# A nanobody against a nuclear transport factor 2 family protein

An arginine projected from one of the target's strands to meet an aspartate of the starting nanobody. The target was a nuclear transport factor 2 family protein from Bacteroidota, possibly a single domain of it, and the site spanned a helix and several strands rich in aromatic and aliphatic side chains. All structures and binding outcomes here were computed, and none was measured.

Target sequence: QNMESDFNKHAAEVKTYFTLNGQHTVKIDGNTAIGVSFSQLKMVRENDGKDILSDYSVKYEDIYIFQNDKWLIKERTGHFLIIETKILNN

Starting nanobody: QVKLEESGGGLVQAGGSLRLSCAASGSTSSLLIMGWFRQAPGKEREFVADIDLTTGDPYYADSVKGRFTIYRDNYKNTVYLQMNSLKPEDTAVYYCNAWDPIRGLNYWGQGTQVTVSS

Computed backbone of the complex, before any changes:
Amino acid sequence: QNMESDFNKHAAEVKTYFTLNGQHTVKIDGNTAIGVSFSQLKMVRENDGKDILSDYSVKYEDIYIFQNDKWLIKERTGHFLIIETKILNN
Amino acid sequence: QVKLEESGGGLVQAGGSLRLSCAASGSTSSLLIMGWFRQAPGKEREFVADIDLTTGDPYYADSVKGRFTIYRDNYKNTVYLQMNSLKPEDTAVYYCNAWDPIRGLNYWGQGTQVTVSS
């Protein structure tokens, strides 16, 4: 699914949105597993003629289940660890 | 899972004020943005305002700037939309929306009717 397109339907217009994915660890226990991973989310939105960058560092805690010969994310919890906002220079 | 409960809609005369509330419950830790959209009969749903739950920064549609204020409580579970100087054109069903980019999910409230009479 196109995340940028979905976000624009549900928030003020987003000029740029992307994620950078980091380290991921997984512990498997039978048909379930627990994962911990980290990402950066970056979003640029315009406010009063200025481009505002919001930069989020996120920890994910996932529960996976094995179903239909596939591992699926059953549950994902996110925690915003570091948050920074700045006006972008033009 | 996240449940959104809206309140505060009603009938008001032009020039009047209403305050909408949306309370989020459940697994809310990864919600990033909460806000309001509205839909009048025969029209597409349109953005009204939202707020970044991590920074508190508000964003508004041009049609409501200066008249509406979005803000959150200190616990980040409830957002409010203060609607001042209401016009008949503001008549719509107002829907609370919460966006969880971590889970890739959008949550919607049931909608609350706002009717502004001239």

Residues were numbered sequentially along each chain, without an antibody numbering scheme. Each mutant was made from and compared with the parent, meaning the best design up to that point.

## CDR2 and CDR1 along the target's strands

For the mutant with p.Thr54Arg and p.Pro58Asn, predicted binding improved. Binder Thr54 had rested against target Phe80 and Ile83, and the longer arginine also reached Tyr56. Binder Pro58 had only grazed target Asn47, whereas Asn58 hydrogen-bonded to it through the backbone, perhaps helped by removal of the proline ring. Binder Thr55 gained contact with target Thr85, as did binder Asn97 and Trp99 with target His10. Neither substitution could be credited alone, and both were carried forward.

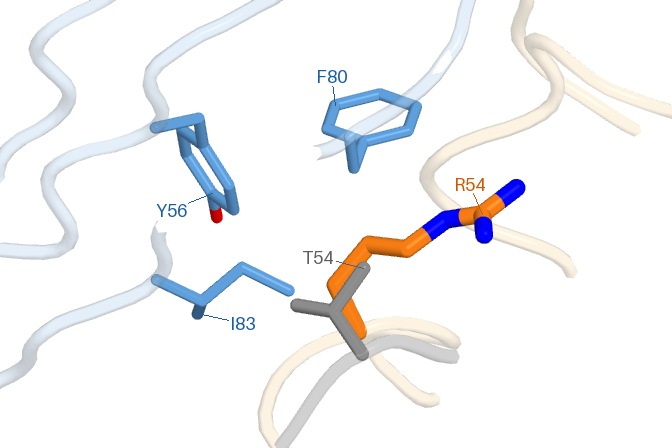
Binder p.Thr54Arg near target Tyr56, Phe80 and Ile83, with the old side chain gray, the new one orange and target residues blue. Only one of the repeated predictions is pictured each time, with dashes for its possible hydrogen bonds; only those that persist from model to model count as bonds in the text.

With p.Asp57Asn present, the binder's hold was predicted to tighten. The aspartate had made little contact with target Thr85, but the asparagine hydrogen-bonded to it. An amide can donate as well as accept hydrogen bonds, which may have suited the threonine better. This mutant became the parent.

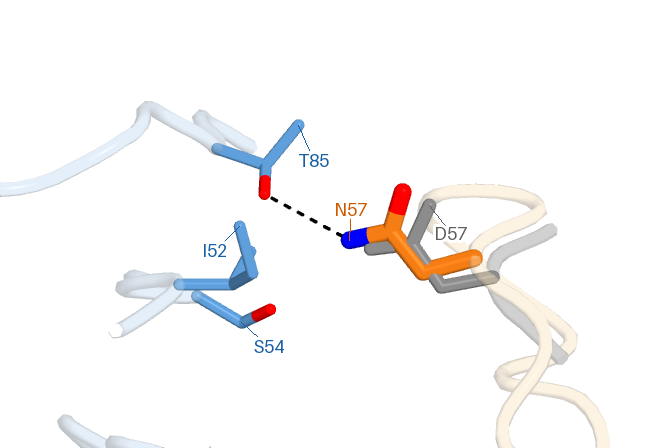
Binder p.Asp57Asn beside target Ile52, Ser54 and Thr85.

The CDR1 substitution p.Leu32Val strengthened modelled binding. Like leucine, valine lay against target Tyr56 and Phe80, so the shorter side chain may have helped by letting the loops settle differently. Binder Ser29 gained a hydrogen bond to the backbone of target Gly78, and binder Ile102 traded target Arg76 and Phe80 for Leu41. Meanwhile, binder Trp99 left target Tyr17, and binder Arg103 approached the similarly charged target Arg76. Val32 was kept.

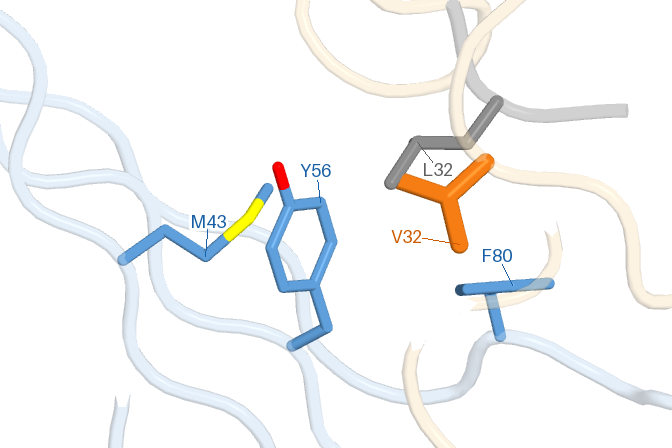
Binder p.Leu32Val beside target Met43, Tyr56 and Phe80.

For the mutant combining p.Ser29Phe and p.Thr55Arg, predicted binding deteriorated sharply. In the parent, binder Ser29 had bonded to the backbone of target Gly78, and binder Thr55 had touched target Thr85. The mutant could not be placed reliably on the target, so its contacts were unknown. Either bulky residue might have crowded the interface, and neither was kept.

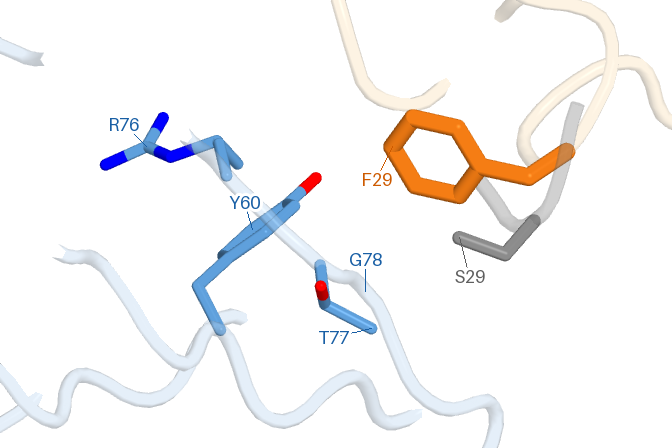
Binder p.Ser29Phe with target Tyr60, Arg76, Thr77 and Gly78.

## The tip of CDR3

With p.Ile102Met in place, the binder's hold was expected to stay about the same. Methionine preserved isoleucine's contacts with target Ser39, Leu41 and Tyr60 and exchanged Val58 for Thr19, while binder Trp99 regained target Tyr17. This largely nonpolar patch apparently accepted either hydrophobic shape. The parent retained Ile102.

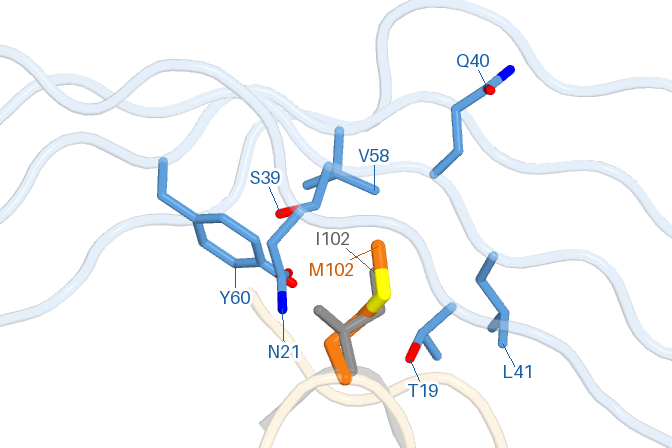
Binder p.Ile102Met among target Thr19, Ser39, Leu41, Val58 and Tyr60.

The neighbouring substitution p.Arg103Gly left computed binding much as it was. The arginine had lain against target Arg76 despite their shared positive charge, while glycine made no lasting contact. Binder Ser29 gained a hydrogen bond to the backbone of target Arg76, and binder Phe37 reached target Lys9. Lost packing and relieved repulsion may have cancelled out. The parent was unchanged.

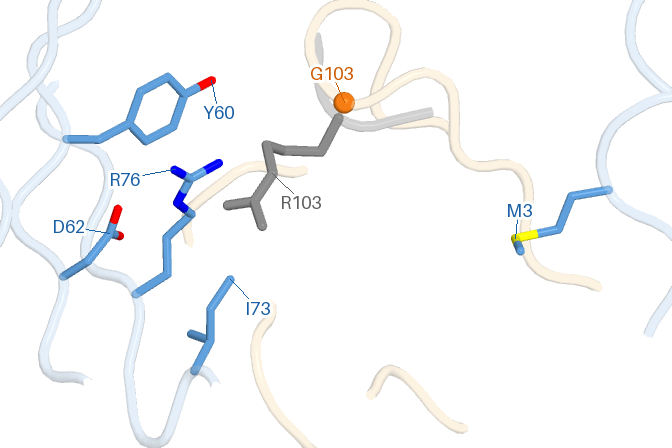
Binder p.Arg103Gly near target Tyr60, Asp62 and Arg76.

For the p.Arg103Tyr mutant, predicted binding persisted essentially unchanged. Tyrosine removed the pairing of like charges, lay against target Tyr60 and Arg76, and hydrogen-bonded to the latter. These seemingly favorable contacts did not explain the lack of a gain, and the substitution was not adopted.

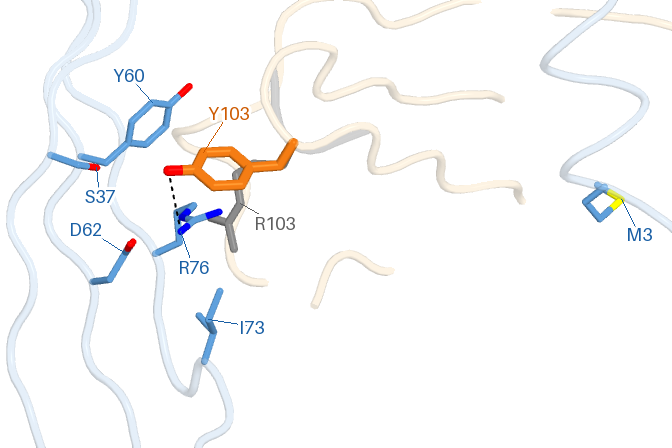
Binder p.Arg103Tyr near target Tyr60, Asp62, Ile73 and Arg76.

## Contacts across the CDR loops

Once p.Ser29Ala was present, the modelled hold loosened. The serine's hydrogen bond to the backbone of target Gly78 disappeared, and alanine merely brushed target Phe80. Binder Ile102 moved from target Leu41 to Phe80, binder Arg103 left target Arg76, and binder Trp99 picked up target Tyr17. The serine hydroxyl probably helped anchor CDR1 to the strand, and Ser29 stayed.

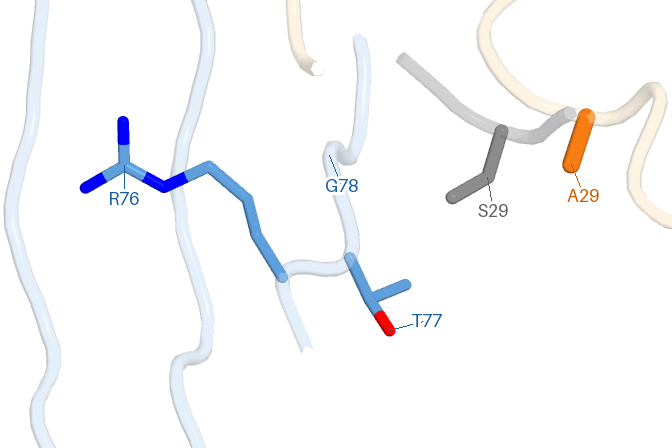
Binder p.Ser29Ala beside target Arg76, Thr77 and Gly78.

The CDR2 substitution p.Tyr59Glu weakened predicted binding. Tyrosine had covered target Arg45 and Asn47. Glutamate still touched Arg45 and formed a salt bridge with it, but lost Asn47, and binder Asn57 lost its hydrogen bond to target Thr85. The added charge pair apparently could not replace a broad aromatic surface, and the mutant was dropped.

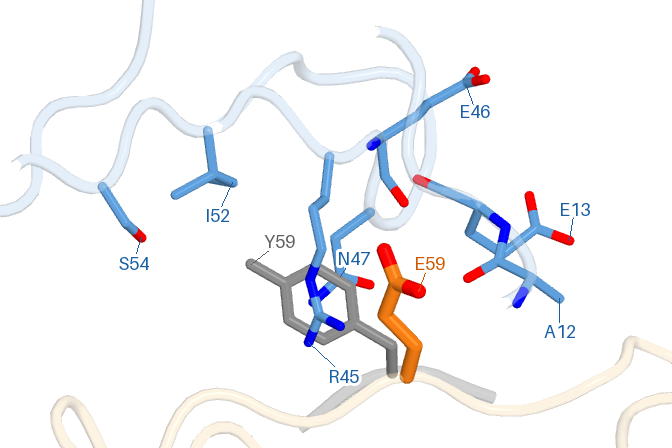
Binder p.Tyr59Glu beside target Arg45, Glu46 and Asn47.

For the p.Ile33His mutant, computed binding declined. Isoleucine had lightly touched target Met43 and Arg45, and histidine added only faint contacts with target His10 and Tyr56. Binder Ser30 reached target Arg76, while binder Ile102 lost target Val58. The contacts gave no clear explanation, though enclosing a polar ring without a hydrogen-bond partner may have been costly. Ile33 was retained.

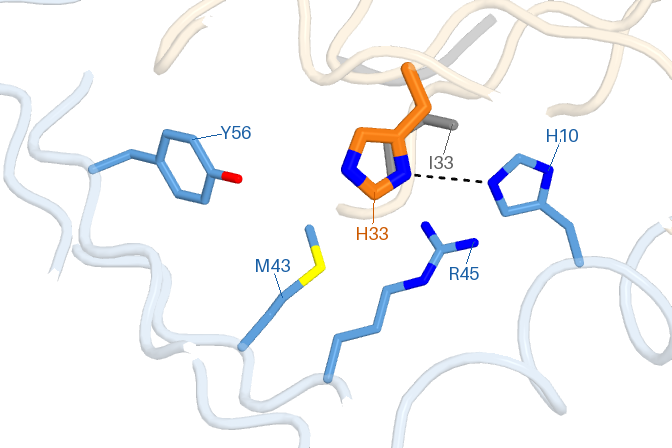
Binder p.Ile33His among target His10, Met43, Arg45 and Tyr56.

With p.Pro101Trp in CDR3, the binder's grip was predicted to slacken. Tryptophan kept proline's contact with target Leu41 and added Tyr17. However, binder Ile102 shifted from target Leu41 to Arg76 and Gly78, binder Ser29 lost its bond to target Gly78, and binder Ile33 replaced Phe37 against target His10. The large ring probably displaced its neighbours, and the parent stood.

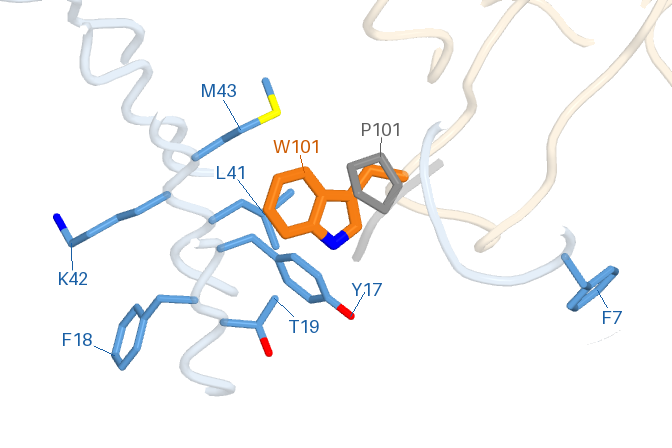
Binder p.Pro101Trp near target Phe7, Tyr17, Leu41 and Met43.

The paired substitutions p.Leu31Met and p.Tyr59Ser greatly weakened modelled binding. At binder position 31, both side chains only skimmed target Phe80. Binder Ser59 hydrogen-bonded to target Arg45 but lacked tyrosine's packing against Arg45 and Asn47. Binder Asn57 lost its bond to target Thr85, although binder Trp99 gained target Tyr17. The missing ring seemed the likelier cause, but it was not isolated. Neither substitution was kept.

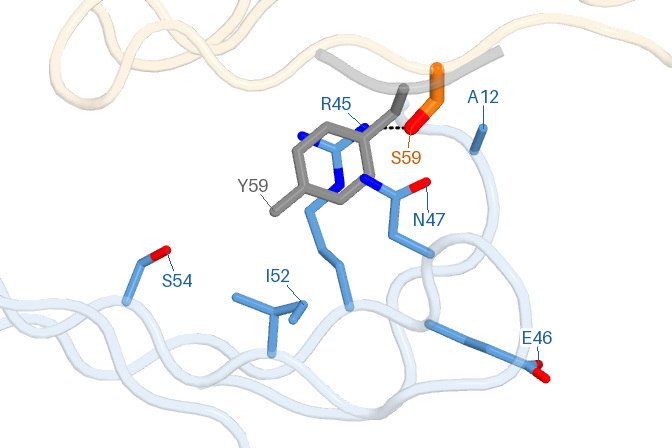
Binder p.Tyr59Ser beside target Ala12, Arg45, Glu46 and Asn47.

For the mutant with p.Leu31Val and p.Asp50Gln, predicted binding fell steeply. Binder Leu31 had scarcely met target Phe80, whereas binder Asp50 had formed a salt bridge with target Arg45. No trustworthy arrangement of the complex emerged. Neutralizing the aspartate was a plausible cause, though the valine could not be excluded, and both were discarded.

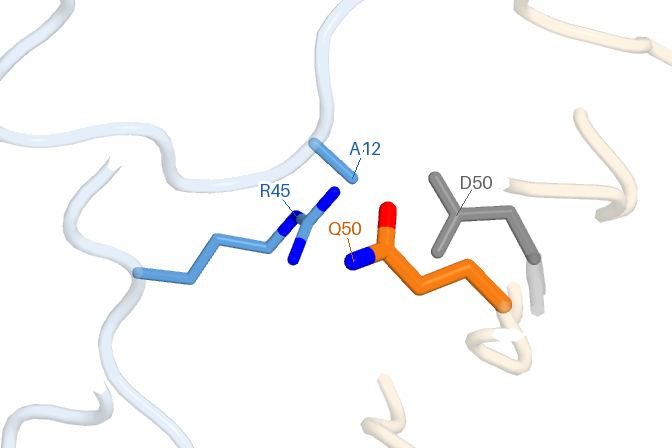
Binder p.Asp50Gln with target Ala12 and Arg45.

With p.Leu31Met, p.Tyr59Trp and p.Gly104Ala together, the hold was expected to remain about level. Binder Met31 stayed at the margin of target Phe80, and binder Ala104 reached target Phe7, where glycine had lacked a stable partner. Binder Trp59 preserved the packing against target Arg45 and Asn47 and bonded to the backbone of Glu46, while binder Asn58 lost its bond to target Asn47. Since Met31 was tolerated here, the comparison with the serine mutant suggested a preference for an aromatic ring at binder position 59. None was carried forward.

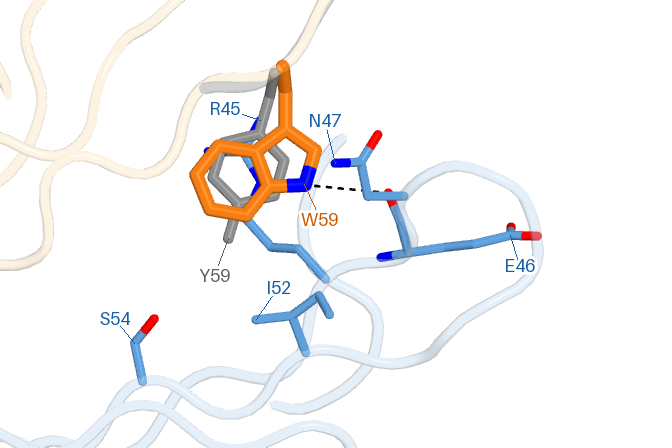
Binder p.Tyr59Trp beside target Arg45, Glu46 and Asn47.

## CDR3 and the surroundings of the target's helix

The CDR3 substitutions p.Trp99Val, p.Arg103Gln and p.Asn106Tyr strengthened predicted binding. Binder Val99 kept tryptophan's contacts with target Phe7 and His10 but gave up Met43. Binder Gln103 replaced the charge conflict at target Arg76 with a hydrogen bond and also touched Tyr60. Where binder Asn106 had just reached target His10, tyrosine spread along the helix over Asp6, Phe7 and His10. Binder Ser29 also gained target Thr77, and binder Phe37 gained target Lys9 and Ala11. Broader coverage of the helix may have helped, but no substitution was tested alone. All three entered the parent.

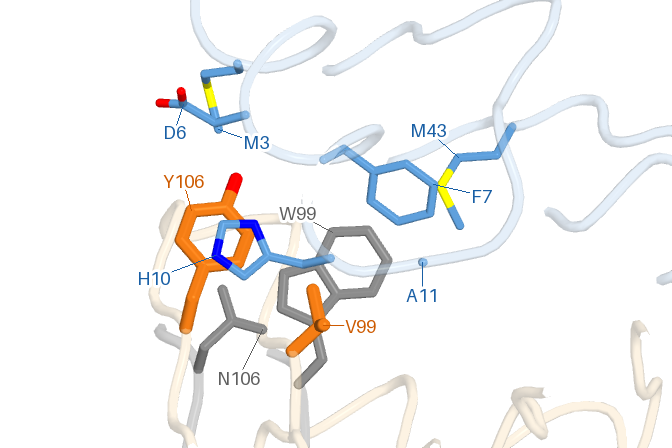
Binder p.Asn106Tyr and p.Trp99Val near target Asp6, Phe7, His10 and Met43.

For the p.Pro101Glu mutant, computed binding deteriorated severely. In this parent, proline had nestled against target Phe7, Tyr17 and Leu41, with a backbone hydrogen bond to Tyr17. Glutamate touched only target Leu41 and Phe80, and binder Ser29, Val99 and Gln103 lost packing against target Thr77, Phe7 and Arg76, respectively. Taken with the tryptophan result, this suggested a need for a compact, rigid, nonpolar residue. Pro101 stayed.

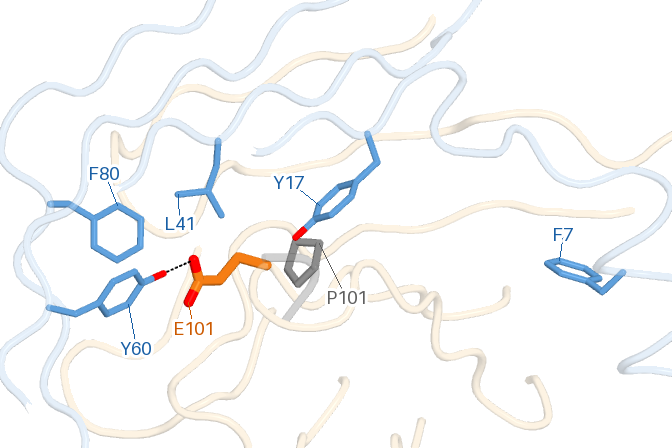
Binder p.Pro101Glu among target Phe7, Tyr17, Leu41 and Phe80.

When p.Asp50Ser and p.Tyr106Arg were present, the modelled hold loosened greatly. Binder Asp50 had paired with target Arg45 and bonded to the backbone of Ala12, while serine bonded to target Glu13 instead. Binder Arg106 touched target His10 and Ala11 but lost tyrosine's contacts with Asp6 and Phe7. Nearby framework contacts also shifted. Either substitution could have been responsible, although both mutants lacking Asp50 fared very poorly. The parent was retained.

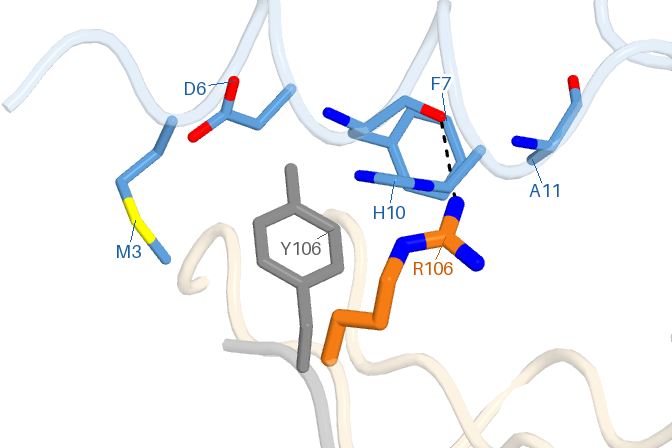
Binder p.Tyr106Arg beside target Asp6, Phe7, His10 and Ala11.

## Around target Tyr56

The CDR2 substitution p.Asp52Thr drastically weakened predicted binding. The aspartate had both lain against target Tyr56 and hydrogen-bonded to it, and the mutant yielded no dependable model of the complex. Neutral, branched threonine may have been unable to reproduce the carboxylate's reach and bonding geometry. It was not kept.

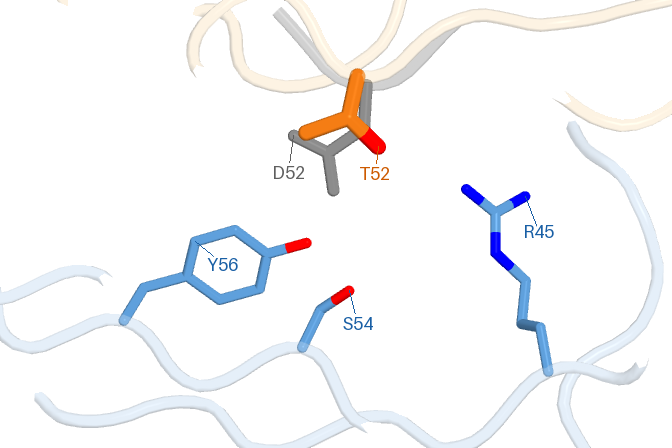
Binder p.Asp52Thr, overlaid on the parent's pose, near target Arg45, Ser54 and Tyr56.

For the mutant with p.Val32Ile and p.Asp52Trp, binding was predicted to be far poorer. Binder Ile32 kept valine's contacts with target Tyr56 and Phe80 and added Leu41. Binder Trp52 lost the bond to target Tyr56 and lay against Met43, Arg45 and Ser54 instead. Binder Thr55 and Asn57 both left target Thr85, while binder Ile102 gained target Ser39. The threonine result pointed to the loss of Asp52, though Ile32 may have contributed. Both substitutions were set aside.

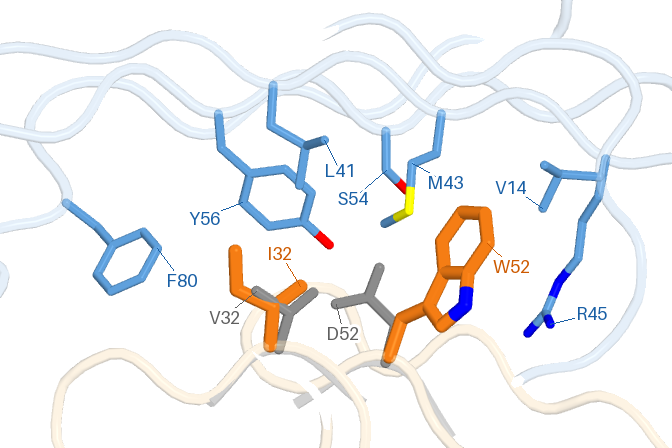
Binder p.Asp52Trp and p.Val32Ile among target Leu41, Met43, Arg45, Ser54, Tyr56 and Phe80.

## The whole interface

The best design carried p.Leu32Val, p.Thr54Arg, p.Asp57Asn, p.Pro58Asn, p.Trp99Val, p.Arg103Gln and p.Asn106Tyr. Its interface was modelled with confidence, and its predicted binding was far better than that of the starting nanobody.

Final nanobody: QVKLEESGGGLVQAGGSLRLSCAASGSTSSLVIMGWFRQAPGKEREFVADIDLRTGNNYYADSVKGRFTIYRDNYKNTVYLQMNSLKPEDTAVYYCNAVDPIQGLYYWGQGTQVTVSS

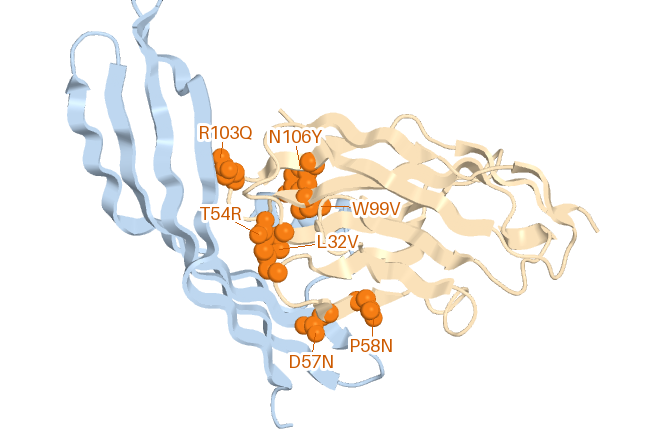
The final complex, with the target pale blue, the binder pale orange and side chains that differ from the start as orange spheres.

In CDR2, the predictions favored aspartates at binder positions 50 and 52, facing target Arg45 and Tyr56, and an aromatic ring at binder position 59 over target Arg45 and Asn47. They also favored a neutral amide at binder position 57 for target Thr85, and binder Arg54 and Asn58 as a pair. In CDR1, they preferred serine at 29 for the backbone of target Gly78, a small aliphatic residue at 32 against target Tyr56 and Phe80, and isoleucine over histidine at 33.

In CDR3, they favored binder Pro101 beside a hydrophobic residue at 102, both against target Leu41. Binder Val99, Gln103 and Tyr106 were favored as a set, although position 103 alone tolerated very different side chains. The predictions argued against bulk or negative charge at binder position 101, removing the hydroxyl at 29, replacing either aspartate at 50 and 52, or trading the ring at 59 for a small or acidic residue, even one offering a new hydrogen bond or salt bridge.